# Nanobody substitutions against an Asp23/Gls24 family protein

The target is an Asp23/Gls24 family envelope stress response protein from the Terrabacteria group.

Target sequence: MSLRTSNKYGKISITDDAVAMVCSQVASECYGVVELVSRRLSDNLNRVWGKAQYGKGIKIATVDNLMFIEVFVILKHGVNIEAVKESIKECIIYTAQTFTGMRVKHCNVNVVGIRV

Starting nanobody binder, numbered sequentially: QVQLVESGGGSVQAGGSLRLSCAASGQLSSNPSFGWFRQAPGKEREGVAALSTFLGRAYYADSVKGRFTVSLDNAKNTVYLQMNSLKPEDTALYYCAALQRIIPGSLRADDYDYWGQGTQVTVSA

Folding the sequences together gives this model.
């Protein structure tokens, strides 16, 4: 039952899930983004992110009122990858900070594929 | 399908002001992005101003910063470009452009999908 966590972590779990879902929706609407992909890119990320919250293609962890965000996307062929990554990062940071009132300490955009 | 119709162009003496309008119609996304572009005879089309409706942020080319202001009237789906302190170098055909995606502030013409026909601005010395 996926709702067990919400009973024990009600407000916090729901809030983190809501942030991840909003960030996922925003990222999907960004120029150059074909799709968001939920995946594990590194075992080191798992060790750091223990209790992280996930929307499709978004990992969010909160430590000491600071947010750490990893974004996983497939981009359209032919775009300027670095410019698009910076654009997505800016939009995600804006969304997360506006939605929560918390500071984003880290936001990284991982391009996991290019699709025509 | 998005249609863009510019208006408000004309002739003005240097130091004058004009306000361009771009009426957008059709099926707009929830968070469209808009740009203003211009093309002088014999020159490449260049970005002038951009507006991200999602971020509520305007972006300007260095050559027009402090003189031009982009804004949106959501009720009318109309984007404006207020052009103050006009110079002869501002003479060009001005285009409105739209993108049905979120982009923070792109002055690259290739990023935009929909274009108006343009409106002429002429600034005499």

Every structure and binding outcome here is a computational prediction, not a measurement.

## 1. L to T at position 55

Binder L55, in CDR2, packs against target E90 and Y94. What would you expect if it became T?

Expect much weaker predicted binding, with no reliable placement on the target. Threonine is shorter, more polar and branched near the backbone, so it probably cannot cover this helical surface as leucine does.

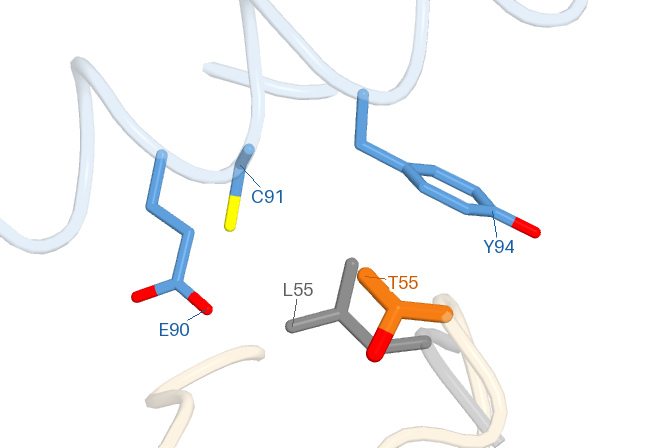
L to T at position 55 near E90, C91 and Y94, with the old side chain gray, the new one orange and target residues blue. Throughout, dashed lines are the polar contacts of just the one model drawn; the discussion ignores those that don't recur across predictions.

## 2. L to I at position 55, L to M at position 99

Binder L55 touches target E90 and Y94, while binder L99, in CDR3, touches target Y31. Relative to the parent sequence, would I55 with M99 raise or lower binding?

Lower it sharply, the prediction says, and no dependable complex emerges. Both substitutions remain hydrophobic, which suggests that shape matters, though either could be responsible.

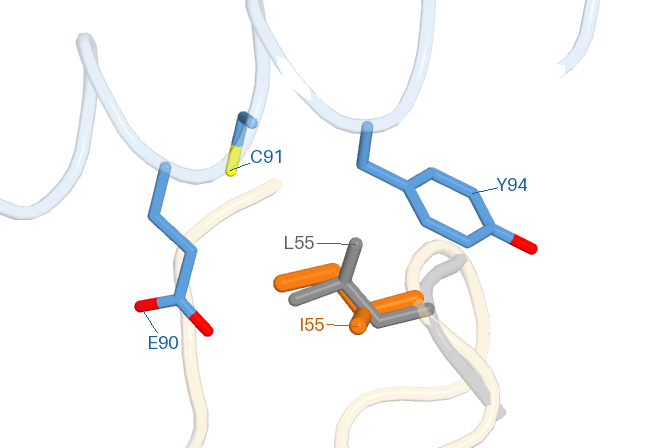
L to I at position 55, overlaid on the parent pose, near target E90, C91 and Y94.

## 3. R to K at position 101, P to N at position 104

In CDR3, binder R101 hydrogen-bonds to the backbone of target S28 and packs against E29, C30 and Y31. Binder P104 rests on target S87, E90 and C91. What is the expected outcome of K101 with N104?

Greatly improved predicted binding, and this variant becomes the parent sequence. K101 keeps the packing without the S28 bond, and binder N31 loses its bond to target E29. N104 hydrogen-bonds to target S87 and E90. Asparagine offers side-chain and backbone donors that proline lacks, a plausible advantage, but this pair cannot apportion the credit.

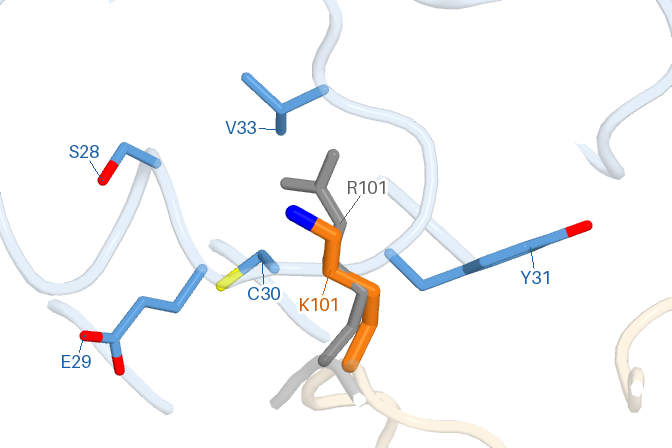
R to K at position 101 near target S28, E29, C30 and Y31.

## 4. F to L at position 54

Binder F54, in CDR2, lies against target V26, C91 and Y94. What would you expect from L here?

Expect weaker binding in the model. L54 still touches C91 and Y94 but misses V26, so the larger ring probably fills this hydrophobic patch better. Small gains elsewhere are offset by losses, including the bond from the binder's N104 backbone to target S87.

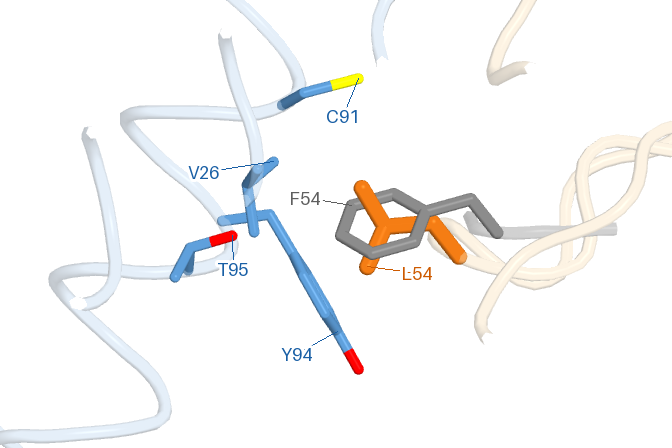
F to L at position 54 near target V26, C91 and Y94.

## 5. I to D at position 103

Binder I103, in CDR3, packs against target Y31. Would D raise or lower binding relative to the parent sequence?

Raise it, by prediction, and D103 is carried forward. It trades the Y31 contact for a hydrogen bond to target S87. Binder L55 and I102 now reach target C91, while binder K101 leaves target E29. A small polar residue may let the loop settle closer to the helix.

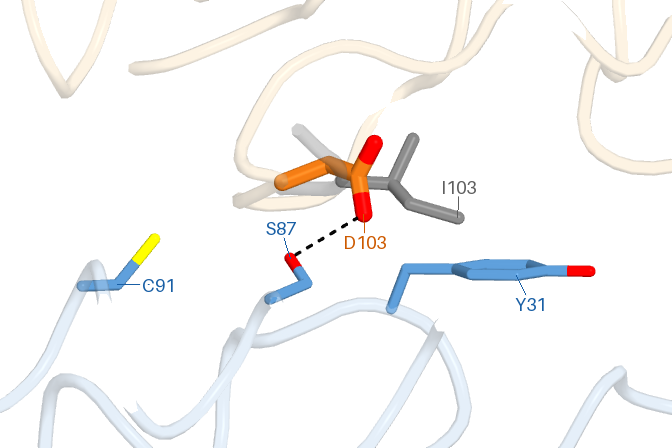
I to D at position 103 near target Y31, S87 and C91.

## 6. L to I at position 99

Binder L99 rests on the ring of target Y31. What is the expected outcome of substituting its isomer, I?

Greatly diminished predicted binding. I99 still touches Y31, and binder R108 gains contact with target N80, so the contacts do not explain the drop. Branching nearer the backbone might disturb the base of CDR3.

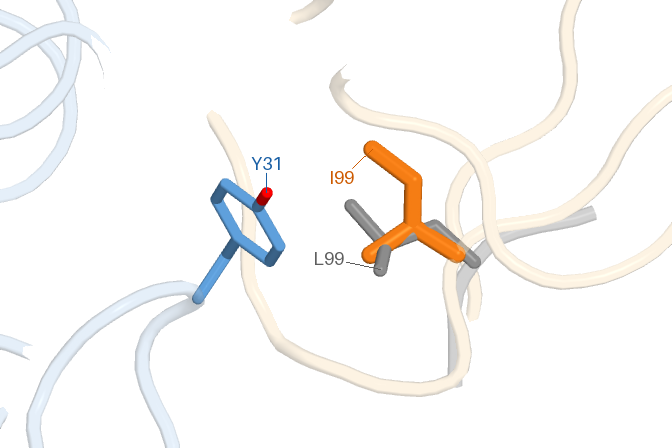
L to I at position 99 beside target Y31.

## 7. K to H at position 101

Binder K101 lies along target C30 and Y31. What would you expect if it became H?

Expect weaker computed binding. H101 keeps Y31 but loses C30. A short, stiff ring probably follows this target loop less well than lysine's flexible chain.

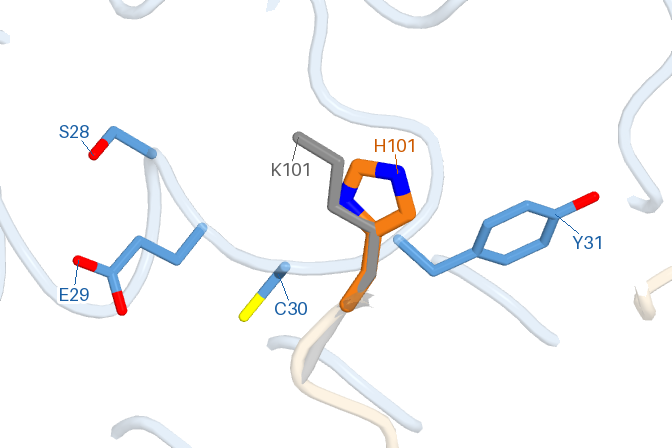
K to H at position 101 near target C30 and Y31.

## 8. L to A at position 99

Binder L99 contacts target Y31. Would A raise or lower binding relative to the parent sequence?

Lower it steeply in the prediction, which finds no convincing pose. A methyl group is probably too small to cover the tyrosine or support the binder's loop.

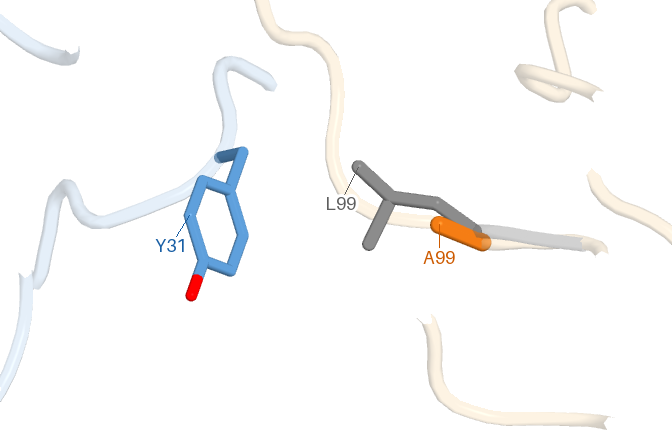
L to A at position 99, overlaid on the parent pose, beside target Y31.

## 9. Y to W at position 59, K to Y at position 101

Binder Y59, in CDR2, has no consistent target contact, while binder K101 touches target C30 and Y31. What is the expected outcome of W59 with Y101?

Greatly diminished predicted binding, without a trustworthy complex. A ring at 101 may fit poorly, as histidine suggests, but the bulkier W59 could also contribute.

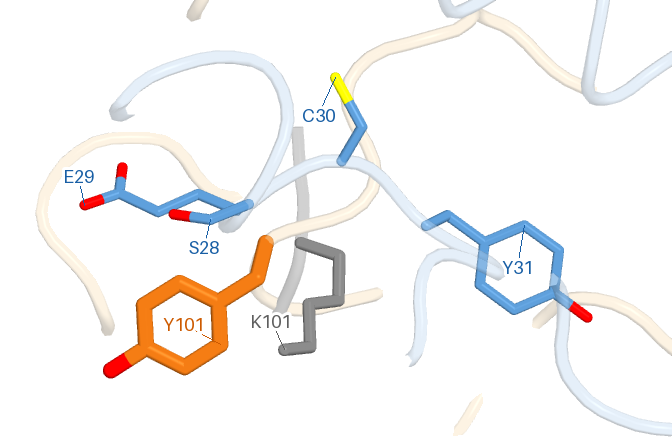
K to Y at position 101, overlaid on the parent pose, near target C30 and Y31.

## 10. L to V at position 99

Binder L99 packs against target Y31. What would you expect from V?

Expect far weaker modelled binding and no settled pose. With isoleucine and alanine also faring badly, this position seems to need leucine's particular length and branching.

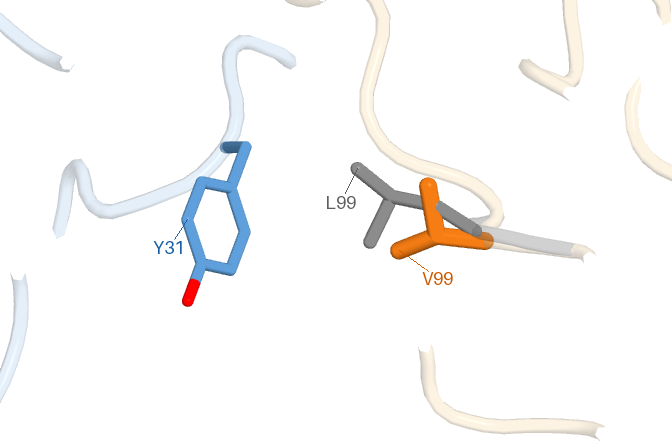
L to V at position 99, overlaid on the parent pose, beside target Y31.

## 11. N to P at position 104

Binder N104 packs against target S87 and E90 and hydrogen-bonds to both. Would restoring P raise or lower binding?

Lower it greatly, the model predicts. P104 touches target S87, E90 and C91 without hydrogen bonds. Binder Y59 gains a bond to target E90, but binder D111 loses its bond to target Y31, and binder L55 leaves target C91. This reversal isolates asparagine's value and suggests that it drove much of the gain in variant 3.

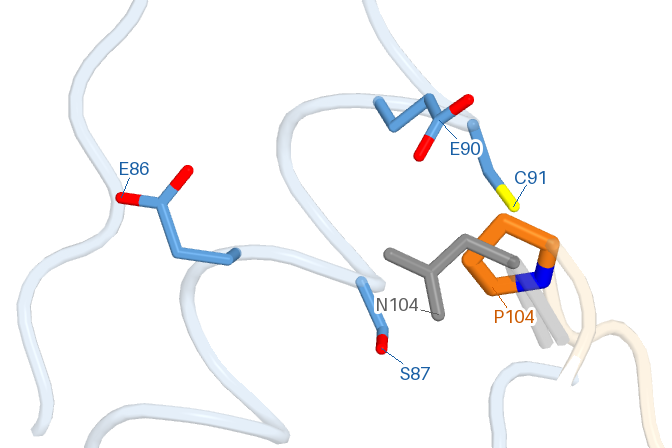
N to P at position 104 near target S87, E90 and C91.

## 12. D to N at position 103

Binder D103 hydrogen-bonds to target S87. What is the expected outcome of the neutral amide N?

Roughly unchanged predicted binding, so the parent sequence keeps D. N103 touches target Y31 instead. Binder N104 loses target E90 but gains a bond to the S87 backbone. Such exchanges may balance, and neither aspartate's charge nor its hydrogen bond appears essential.

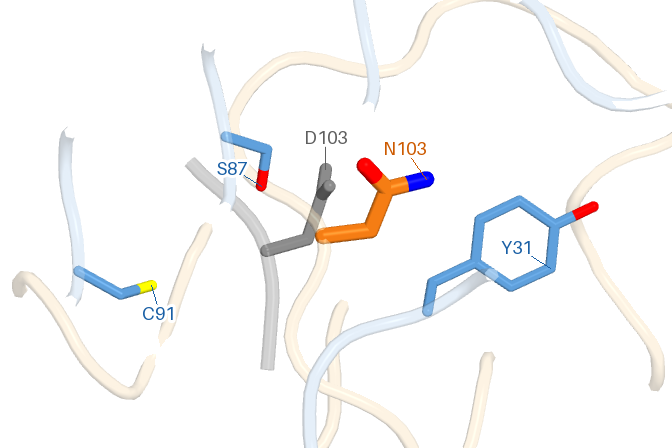
D to N at position 103 near target Y31, S87 and C91.

## 13. I to L at position 102, D to E at position 103

Binder I102 forms backbone-to-backbone hydrogen bonds with target E29 and Y31 and packs against E29, C30 and C91. Binder D103 bonds to target S87. What would you expect from L102 with E103?

Expect much weaker predicted binding, with no credible placement. Altered branching at 102 or extra length at 103 could upset the backbone pairing, but their effects cannot be separated.

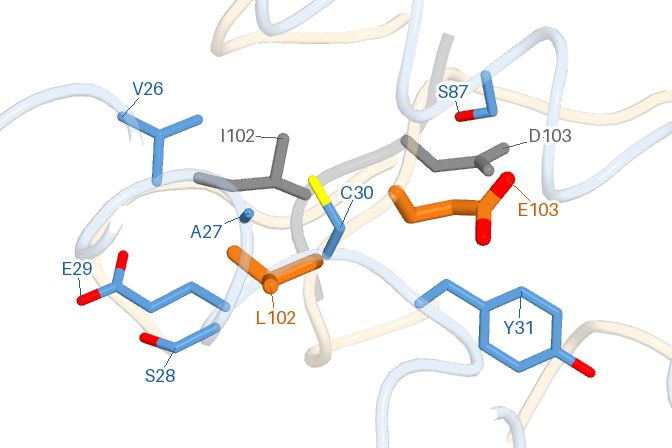
I to L at position 102 and D to E at position 103, overlaid on the parent pose, near target E29, C30, Y31 and S87.

## 14. D to S at position 103, N to P at position 104

Binder D103 and N104 both hydrogen-bond to target S87, and N104 also bonds to target E90. Would S103 with P104 raise or lower binding?

Lower it markedly in the prediction, leaving the pose uncertain. P104 alone is already very costly, so this says little about serine.

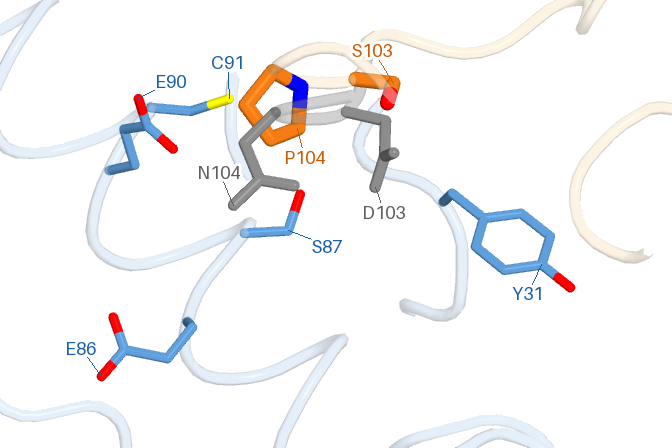
D to S at position 103 and N to P at position 104 near target Y31, S87 and E90.

## 15. R to Y at position 108

Binder R108, in CDR3, only grazes target N80 and A83. What is the expected outcome of Y here?

Greatly diminished computed binding, with no reliable complex. Such faint contacts do not account for this. Arginine may help shape the loop, or the ring may crowd its neighbors.

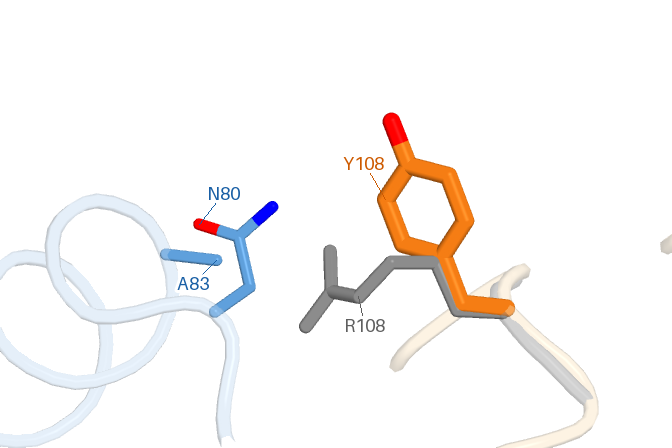
R to Y at position 108, overlaid on the parent pose, near target N80 and A83.

## 16. I to Q at position 102

Binder I102 pairs with the target backbone at E29 and Y31 and packs against E29, C30 and C91. What would you expect from Q?

Expect far weaker predicted binding and no well-defined pose. Glutamine could make the same backbone bonds, so the likelier problem is a flexible polar side chain where a compact hydrophobic one meets the cysteines.

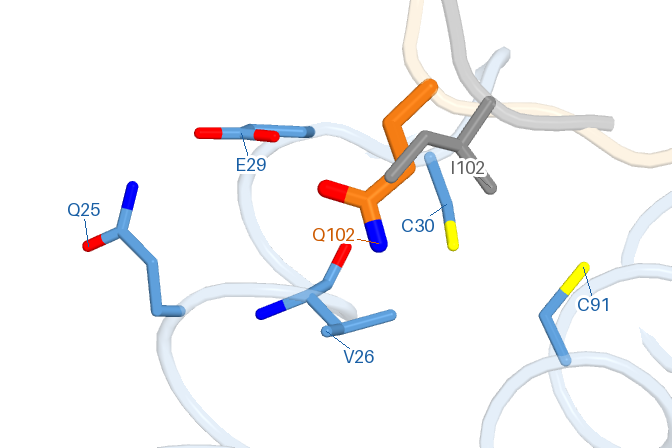
I to Q at position 102, overlaid on the parent pose, near target E29, C30 and C91.

## 17. D to V at position 111

Binder D111, in CDR3, both packs against target Y31 and hydrogen-bonds to it. Would V raise or lower binding relative to the parent sequence?

Raise it, by prediction, and V111 is kept. The hydrogen bond disappears while the packing remains. Valine may suit the aromatic ring better and avoid the cost of partly burying a charge.

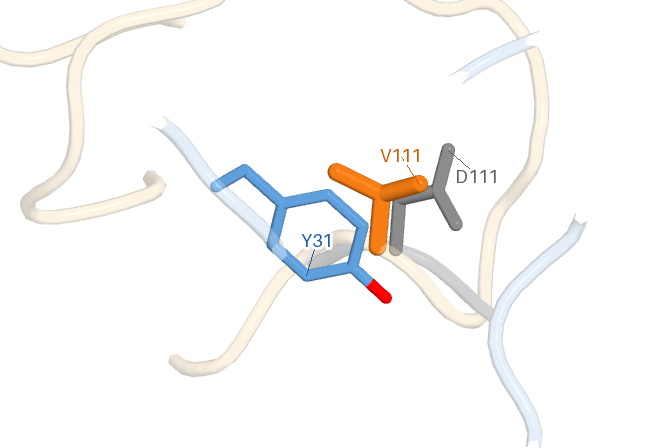
D to V at position 111 beside target Y31.

## What this target wants from a binder

The best design carries K101, D103, N104 and V111. Its interface is confidently modelled, and its predicted binding far exceeds that of the start.

Final sequence: QVQLVESGGGSVQAGGSLRLSCAASGQLSSNPSFGWFRQAPGKEREGVAALSTFLGRAYYADSVKGRFTVSLDNAKNTVYLQMNSLKPEDTALYYCAALQKIDNGSLRADVYDYWGQGTQVTVSA

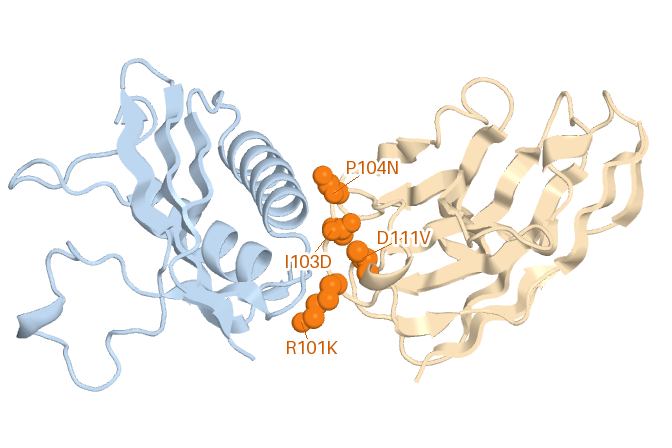
The final complex, with the target pale blue, the binder pale orange and side chains that differ from the start as orange spheres.

On the target's helices, the predictions favor an aromatic binder F54 across V26, C91 and Y94, with binder L55 alongside. The polar target residues S87 and E90 suit a hydrogen-bonding N104, with a small polar neighbor, D or N, at binder position 103.

At the target's loop, they favor a hydrophobic binder I102 pairing with the backbone of E29 and Y31. Binder L99, a flexible K101 and a nonpolar V111 gather around target Y31. Binder R108 is worth keeping despite its peripheral contact.

The predictions argue against proline at binder position 104, histidine at 101, glutamine at 102, tyrosine at 108, leucine at 54 and threonine at 55. Even close relatives of leucine at 99 are best avoided.